Nanobody substitutions against a Legionellales competence protein

A tryptophan set in a helix is the most distinctive residue of the site considered here, on a competence protein from Legionellales. Its indole ring offers both a broad nonpolar face and a hydrogen bond donor. The binder is a nanobody with three variable loops, CDR1 to CDR3. Every structure and every effect on binding described here is computed, and none is measured.

The target sequence is MTTRVFTYILFLMSATTSLFAADVPPKINMQPAPPLINLNSASGSSLLHAVKGIGLKRAQAIIHYREHNRAFTSVGDLALVPGIGKKFVQSHWQELQKTFTAEPIKKIT

The starting nanobody is QVQLQESGGGLVEAGGSLRLSCLGSGLVSRLHEMGWFRQAPGKEREFVASILLKFGITNYADSVKGRFTISRDNAKNTVYLQMSSLKPEDTAVYYCAGRAGREFDVWGQGTQVTVSS

Co-folded model of the target and the binder:
Amino acid sequence: MTTRVFTYILFLMSATTSLFAADVPPKINMQPAPPLINLNSASGSSLLHAVKGIGLKRAQAIIHYREHNRAFTSVGDLALVPGIGKKFVQSHWQELQKTFTAEPIKKIT
Amino acid sequence: QVQLQESGGGLVEAGGSLRLSCLGSGLVSRLHEMGWFRQAPGKEREFVASILLKFGITNYADSVKGRFTISRDNAKNTVYLQMSSLKPEDTAVYYCAGRAGREFDVWGQGTQVTVSS
């Protein structure tokens, strides 16, 4: 009964903004990204095995680093973590940047 | 605000070489990573190479490993793509891009690379 009106509204909204996206330099056609694991707040269990090669020791090293140093400002800052380093970041970069983010921790007071 | 400008594109015979440059201007110090993407007619844009500016860590698409080299000169705010052993399949518009966060959100205008057989 009212289902057709709802369908038309959804179709119209999608048609008006993306028709010329192909002519604009690469604004990626992104669905809302899947939830990323924030290096600055994630639990040890969330870090563990999030990327191949992040086992218990590396997960603990990430937590230790953020607790005793400044918060991560980028995913690339994993290269500063003892037990991870540049070589690991280089060889796993595509998976690391797809899995993690480095957002500031929201302070609620 | 950051602006990126590519240069060095052109026409080259297969097996030849080109060097692309990407000059950053404005607040370039906020970028953590710069890279190159390319788009052939009728295809989706694809990743080519990137470099983490602080660490010099490089990454390459499999299709260009061993043929392309990305490098940086932080003093000149410039990133380079040395392309060698070029193939007709490398024909595309090449875009320089930068990011400070999750997505590459700073883009150049693009430079055409055409590889003739």
């Amino acid at each position: 009964m009212t289902t057709r009106v709802f369908t038309y509204i959804l179709f119209l909204m999608s048609a008006t903004t993306s028709l010329f996206a192909a002519d604009v330099p690469p604004k990626i056609n992104m669905q809302p990204a899947p939830p990323l694991i924030n290096l600055n707040s994630a639990s040890g269990s969330s870090l563990l095995h999030a990327v191949k090669g992040i086992g218990l020791k590396r997960a603990q090293a990430i937590i230790h680093y953020r607790e005793h140093n400044r918060a991560f400002t980028s995913v690339g800052d994993l290269a500063l973590v003892p037990g991870i380093g540049k070589k690991f970041v280089q060889s796993h970069w595509q998976e690391l940047q797809k899995t993690f983010t480095a957002e500031p921790i929201k302070k609620i007071t | 605000q950051v602006q990126l400008q590519e240069s060095g594109g052109g026409l080259v015979e297969a097996g030849g070489s080109l060097r692309l440059s990407c000059l950053g201007s404005g607040l370039v110090s906020r970028l953590h990573e710069m890279g190159w993407f390319r788009q052939a007619p009728g295809k989706e844009r694809e990743f080519v190479a990137s470099i983490l500016l602080k660490f010099g860590i490089t990454n390459y698409a499999d299709s260009v490993k061993g043929r392309f080299t990305i490098s940086r000169d932080n003093a000149k705010n410039t990133v380079y793509l040395q392309m060698s052993s070029l193939k007709p399949e490398d024909t595309a518009v090449y875009y320089c891009a930068g990011r400070a966060g999750r997505e590459f959100d700073v883009w150049g205008q693009g430079t055409q690379v055409t590889v003739s057989s």

Residues are numbered sequentially along each chain, without an antibody numbering scheme. Each round makes substitutions in the running best, initially the starting nanobody, which cannot be placed on the target with confidence.

The first round introduces I57V/N59I in CDR2, where neither Ile57 nor Asn59 has a reliable target partner. With these installed, the nanobody is predicted to be an inferior binder. Trimming one side chain and making the other nonpolar leaves its placement uncertain, and the pair is dropped.

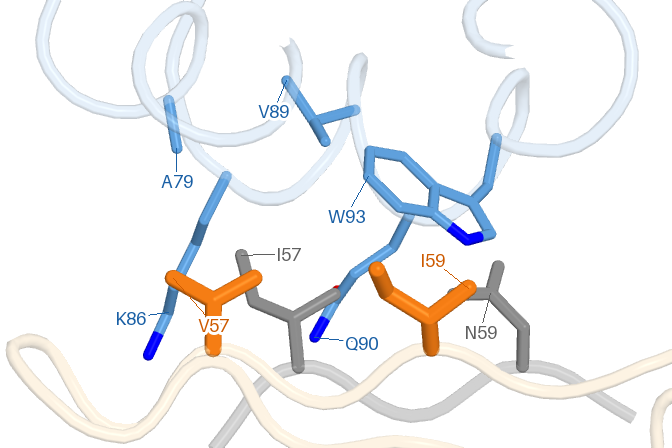
I57V/N59I near target Val89, Gln90 and Trp93, with old side chains gray, new ones orange and target residues blue. These views use one predicted model apiece and draw its polar contacts as dashes; the description keeps to bonds found in a majority of the models.

Round two combines E33M/R102V, replacing Glu33 in CDR1 and Arg102 in CDR3, both without assignable contacts. The variant's predicted engagement with the target fades. Two charges give way to nonpolar groups, but no dependable complex emerges to explain the decline.

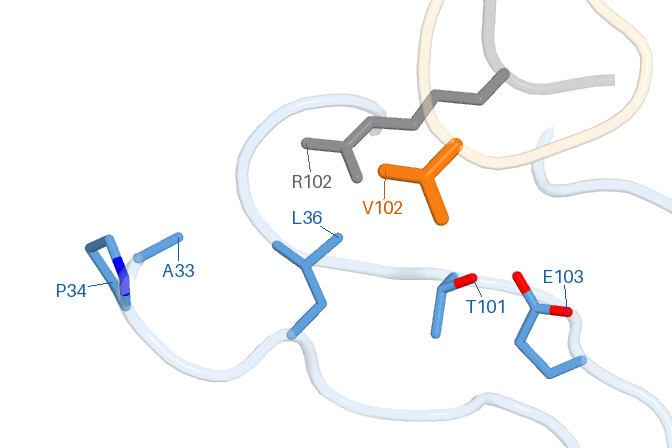
R102V near target Pro34 and Leu36.

In round three, F55Y/R99A alters Phe55 in CDR2 and Arg99 in CDR3, whose partners are undefined. This design is expected to underperform the running best. It adds a ring hydroxyl and removes a long basic side chain, with no settled pose in which to judge either.

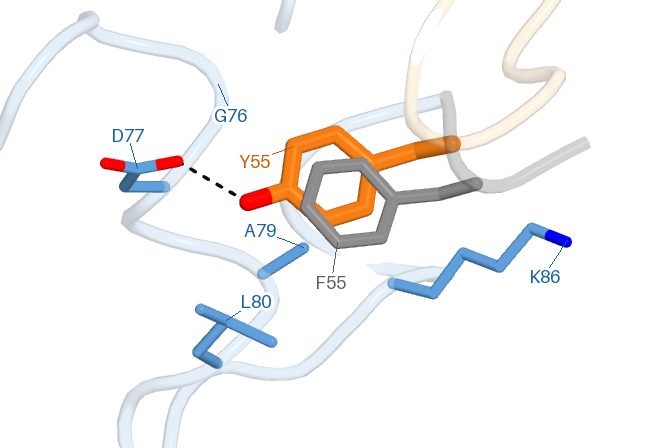
F55Y near target Asp77, Leu80 and Lys86.

Round four, I57V/R99T, revisits the still unplaced Ile57 and Arg99. The computed result is a poorer binder. Both replacements are small and beta-branched, and neither finds a trustworthy contact.

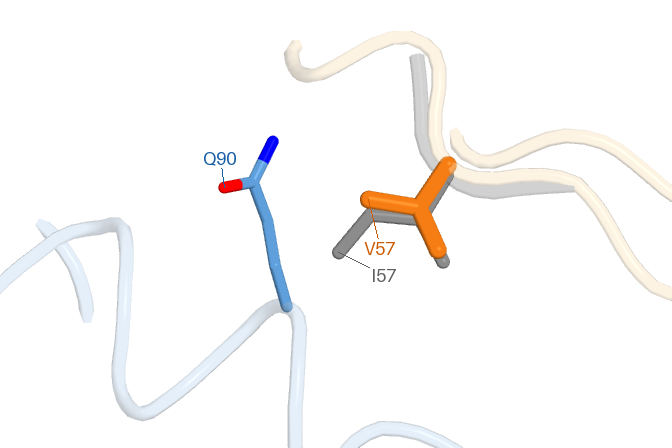
I57V near target Gln90, with the old binder laid onto the new pose.

Round five brings H32Y/A100G to CDR1 and CDR3, where His32 and Ala100 have no established partners. Engagement is predicted to weaken, and the pose stays unresolved. Glycine may loosen CDR3, although its effect cannot be separated from that of the larger tyrosine ring.

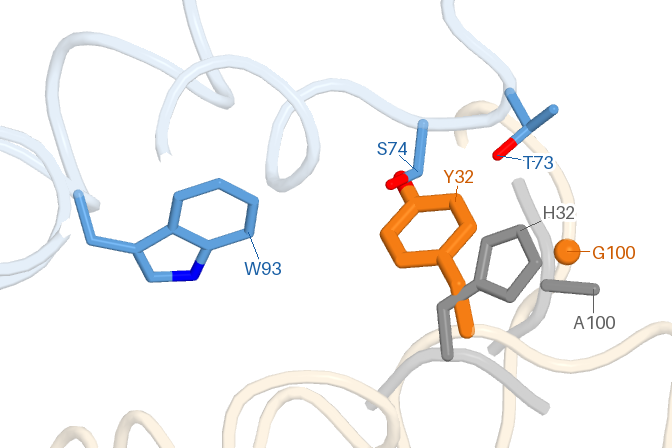
H32Y/A100G near target Thr73, Ser74 and Trp93.

T58Y/R102K follows in round six, changing Thr58 in CDR2 and Arg102, neither yet located against the target. The variant falls behind the running best in modelled binding. Lysine preserves the positive charge and tyrosine adds bulk, but no credible interface forms.

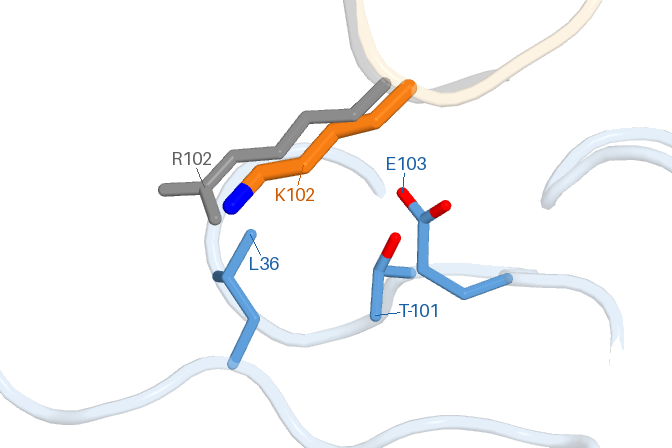
R102K near target Leu36, Thr101 and Glu103, with the old binder laid onto the new pose.

Round seven returns to Ile57 and Asn59, whose contacts remain unknown, with I57F/N59Q. These substitutions are expected to yield an inferior binder. An aromatic ring and a longer amide extend the loop's reach without fixing where it sits.

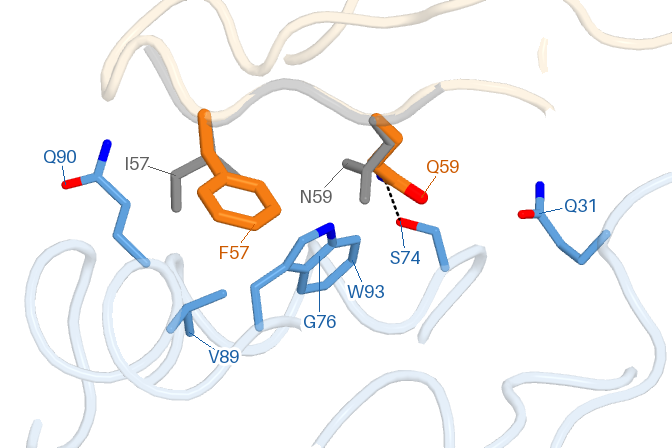
I57F/N59Q near target Val89, Gln90 and Trp93, with the old binder laid onto the new pose.

In round eight, E33F/R99S replaces Glu33 and Arg99, again without known partners. Predicted engagement declines. As in round two, the nanobody loses an acid and a base together, and its position is too uncertain to reveal which matters.

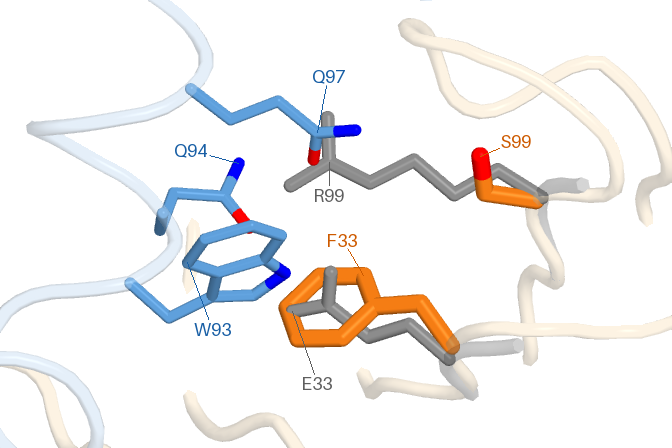
E33F/R99S near target Trp93, Gln94 and Gln97, with the old binder laid onto the new pose.

Round nine pairs H32Y/R102G, at a histidine and an arginine with no defined contacts. The design is computed to bind less well than the running best. It remains unplaced, and its resemblance to round five, a CDR1 tyrosine with a CDR3 glycine, isolates neither change.

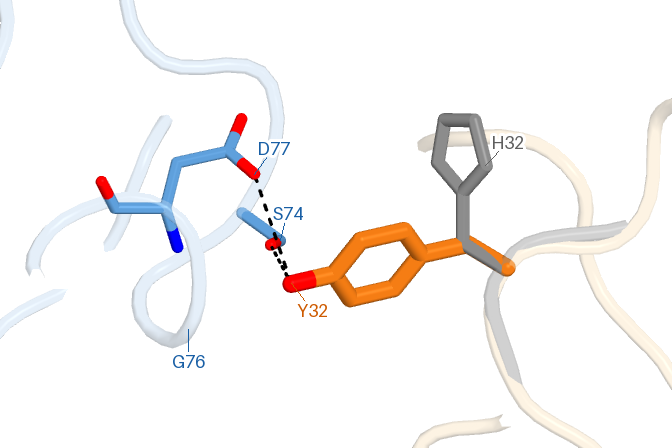
H32Y near target Ser74, Gly76 and Asp77, with the old binder laid onto the new pose.

Round ten makes I57K/R99Q, with Ile57 and Arg99 still lacking identifiable partners. The prediction is for a weaker binder. A positive charge effectively moves from CDR3 to CDR2 without producing a reliable pose, and the starting nanobody remains the running best.

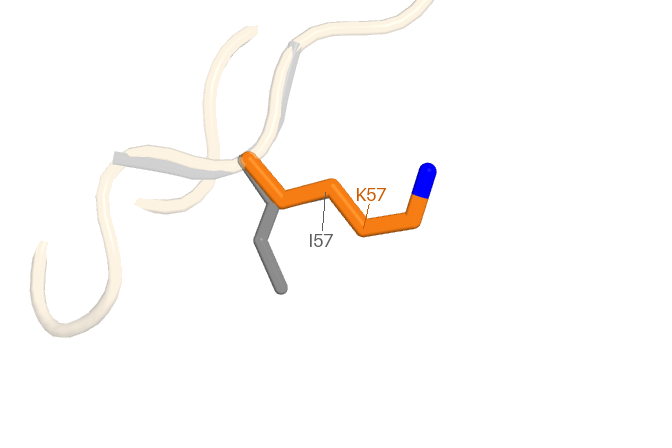
I57K, with the old binder laid onto the new pose and no target residue close enough to be drawn.

Round eleven applies N59I/E103D to Asn59 in CDR2 and Glu103 in CDR3, neither of which has assigned contacts. Predicted engagement intensifies greatly, and this variant becomes the running best. A pose now emerges in which Ile59 rests against target Trp93, while Asp103 has no steady partner. A branched hydrocarbon plausibly suits the indole better than a polar amide does. However, N59I also appears in round one, where it accompanies I57V and predicted binding falls. The gain may therefore require Ile57, an indirect effect of the shorter Asp103 on CDR3, or both.

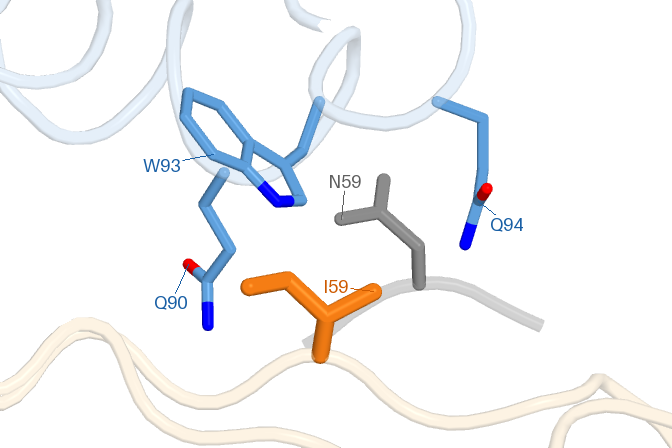
N59I near target Gln90, Trp93 and Gln94.

Round twelve introduces H32N/I57W. In the running best, His32 touches target Ser74, and Ile57 lies against target Lys86, Val89 and Gln90. The variant is predicted to underperform by a wide margin, and the pose loses its definition. Tryptophan may crowd a helical surface that isoleucine fits, while asparagine may cover Ser74 less well than a ring. The earlier valine, phenylalanine and lysine variants are compatible with a preference for Ile57, though none tests it alone.

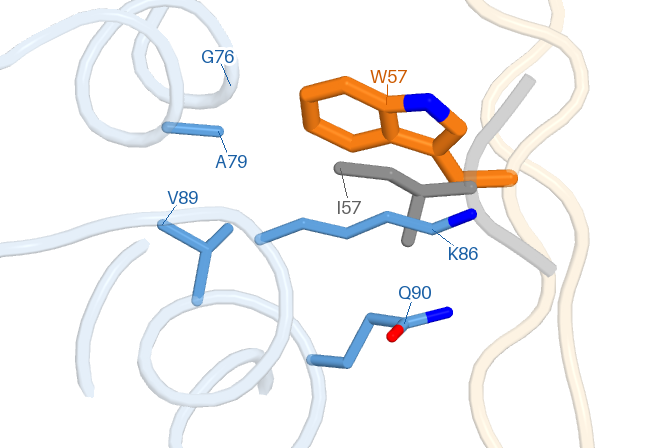
I57W near target Lys86, Val89 and Gln90.

In round thirteen, H32N/R102L alters the same histidine beside target Ser74, together with Arg102, which hydrogen bonds to the backbone of target Pro34 and contacts Leu36. The expected result is a far inferior binder, with no dependable pose. Leucine could offer Leu36 a nonpolar partner, but its side chain cannot hydrogen bond. Since H32N is shared with the preceding round, it could also account for the loss.

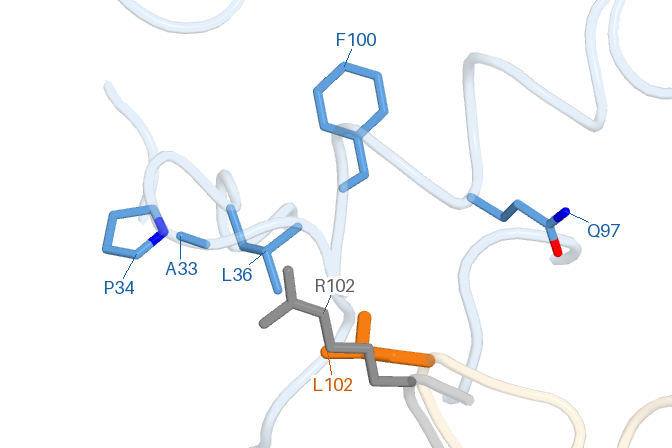
R102L near target Pro34, Leu36 and Gln97.

Round fourteen tests I59E/R102K, replacing the isoleucine on target Trp93 and the arginine at target Pro34 and Leu36. Modelled engagement fades sharply, and the complex becomes uncertain. Pressing a carboxylate against the indole would probably cost hydration and sacrifice nonpolar contact. Lysine also lacks the flat guanidinium group of arginine, so either substitution may contribute.

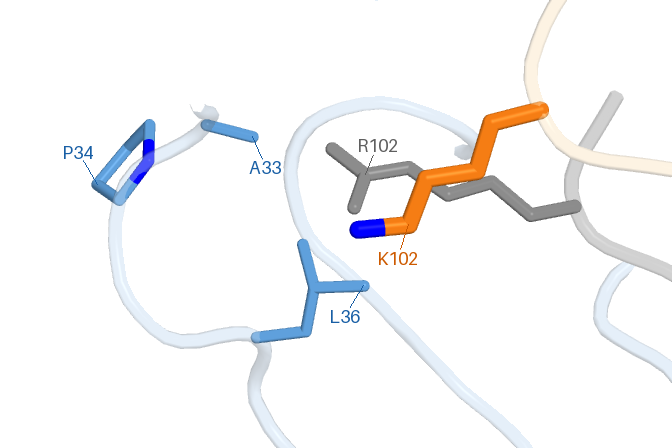
R102K near target Ala33, Pro34 and Leu36.

Round fifteen combines L52R/R102K. Leu52 in CDR2 also leans on target Trp93, while Arg102 again starts beside target Pro34 and Leu36. This design is computed to fall far below the running best and cannot be placed reliably. Together with round fourteen, it suggests that charge is a poor replacement for the hydrocarbon around Trp93. Both variants carry R102K, however, which leaves that inference open.

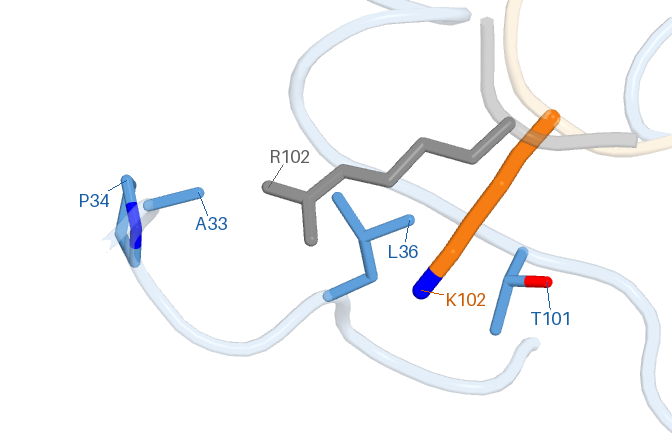
R102K near target Pro34 and Leu36, with the variant laid onto the earlier design's pose.

Round sixteen makes T58L/R99H. Thr58 hydrogen bonds through its backbone to target Gln90, and Arg99 lies along target Gln97. With these substitutions the nanobody is predicted to be a much poorer binder, and its pose is no longer secure. Leucine retains the backbone groups, so any harm at position 58 may come through local conformation. Histidine, like every earlier replacement for Arg99, is shorter and may not reach Gln97.

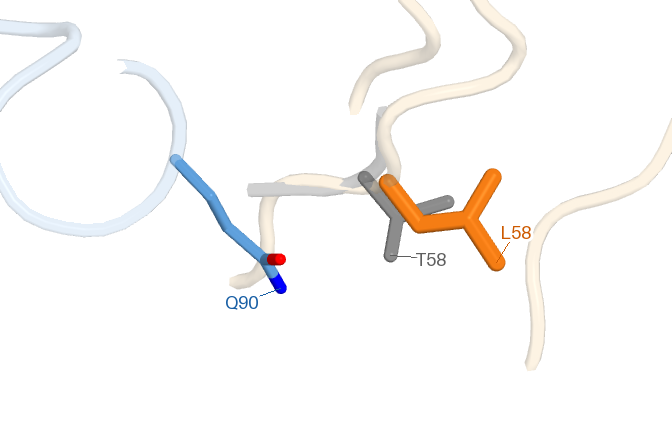
T58L near target Gln90.

In round seventeen, L52M/F55L changes two CDR2 residues. Leu52 contacts target Trp93, and Phe55 spreads over target Gly76, Asp77, Ala79, Leu80 and Lys86. Predicted engagement drops steeply, although a shifted pose remains. Met52 keeps Trp93 and adds Val89, but Leu55 retains only Leu80. Elsewhere, binder Ile59 gains target Gln90 while Ile57 loses Val89. The likeliest cause is the loss of the broad, flat ring, whose coverage leucine does not reproduce, though methionine may help displace the loop. Nor is any aromatic ring assured of working, since the tyrosine variant of round three also loses ground.

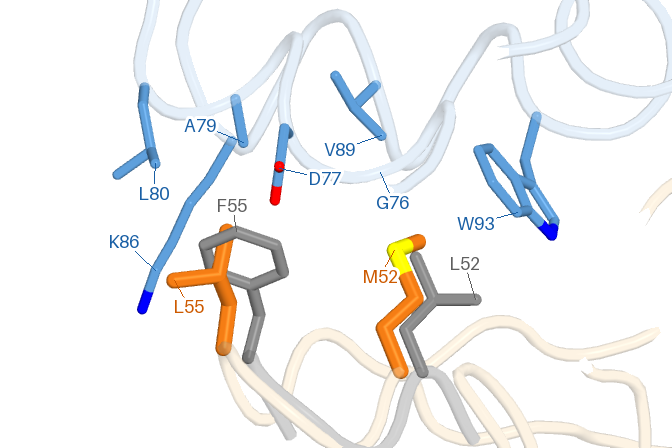
L52M/F55L near target Asp77, Leu80, Val89 and Trp93.

Round eighteen introduces R102H/V106L in CDR3. Arg102 holds its hydrogen bond to the target Pro34 backbone and its contact with Leu36, whereas Val106 has no steady partner. The variant is predicted to outperform the running best and takes its place. The pose shifts, and His102 gives up Pro34, keeps Leu36 and hydrogen bonds through its backbone to target Gln97. Binder Phe55 gains a backbone hydrogen bond to target Lys86. The Pro34 bond thus appears dispensable, and a compact, flat imidazole may let the loops settle more favorably. Leu106 makes no lasting target contact, but it may contribute indirectly.

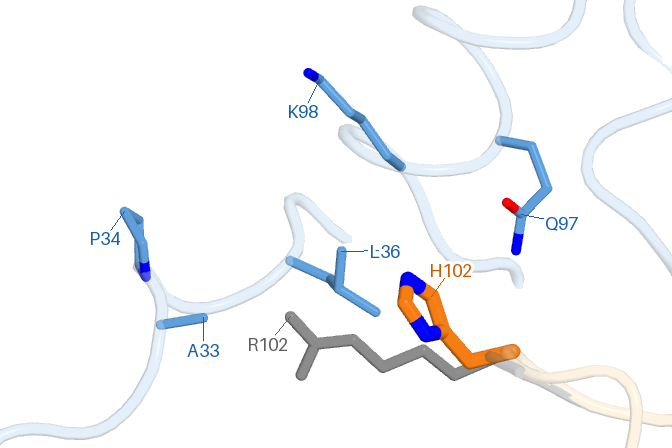
R102H near target Pro34, Leu36 and Gln97.

Round nineteen tests T58L/H102T at two residues whose backbones hydrogen bond to the target, Thr58 to Gln90 and His102 to Gln97, the latter also touching Leu36. The computed outcome is a far weaker binder without a reliable pose. Threonine may be too small to cover Leu36, but T58L recurs from round sixteen and could be responsible. The pair is dropped.

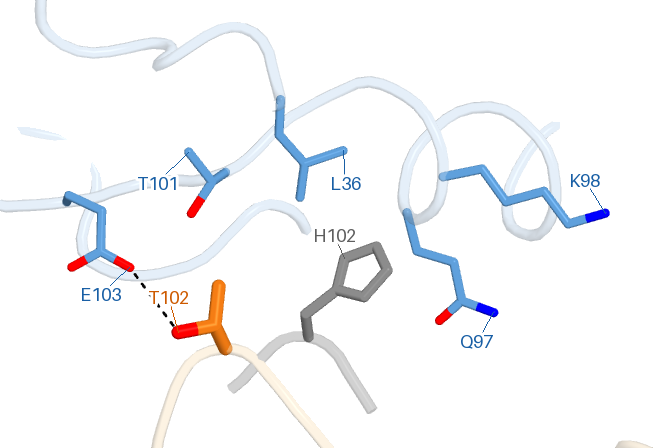
H102T near target Leu36, Gln97 and Lys98.

The overall best is the design from round eighteen, carrying N59I/R102H/E103D/V106L. Its predicted binding is far better than that of the starting nanobody, although the interface is modelled with only moderate confidence.

Its sequence is QVQLQESGGGLVEAGGSLRLSCLGSGLVSRLHEMGWFRQAPGKEREFVASILLKFGITIYADSVKGRFTISRDNAKNTVYLQMSSLKPEDTAVYYCAGRAGHDFDLWGQGTQVTVSS

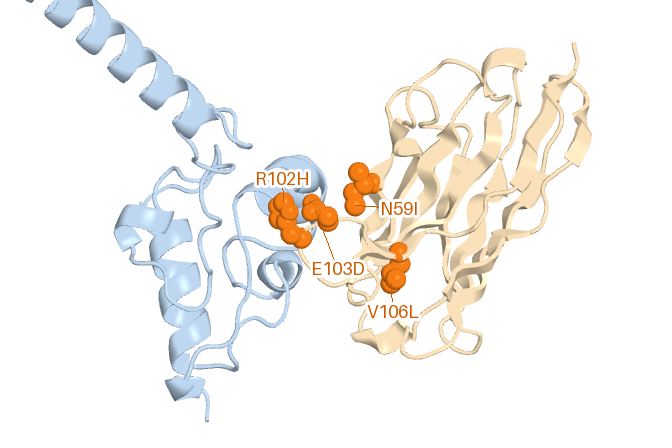
The final complex, with the target pale blue, the binder pale orange and side chains that differ from the start as orange spheres.

The predictions favor a binder that surrounds target Trp93 with the aliphatic Leu52 and Ile59, while Glu33 supplies a hydrogen bond to it. CDR2 carries most of the interface. Phe55 provides a broad ring over the target patch around Leu80, Ile57 a medium-sized nonpolar group against Lys86, Val89 and Gln90, and Lys54, never varied, a salt bridge to Asp77. The backbones of Phe55 and Thr58 bond to target Lys86 and Gln90, which argues for preserving the loop's shape. Around this core, the favored residues are histidine at binder position 32 beside target Ser74, the long arginine at 99 along Gln97, and a flat polar side chain at 102 against Leu36, with histidine in the best design.

Because every substitution is tested in a pair, the cautions are provisional. The predictions disfavor charge at binder positions 52 and 59, a smaller side chain at 55 or 99, added bulk at 57 or 58, and replacement of His32. They also disfavor lysine, glycine, threonine or a purely aliphatic side chain at 102.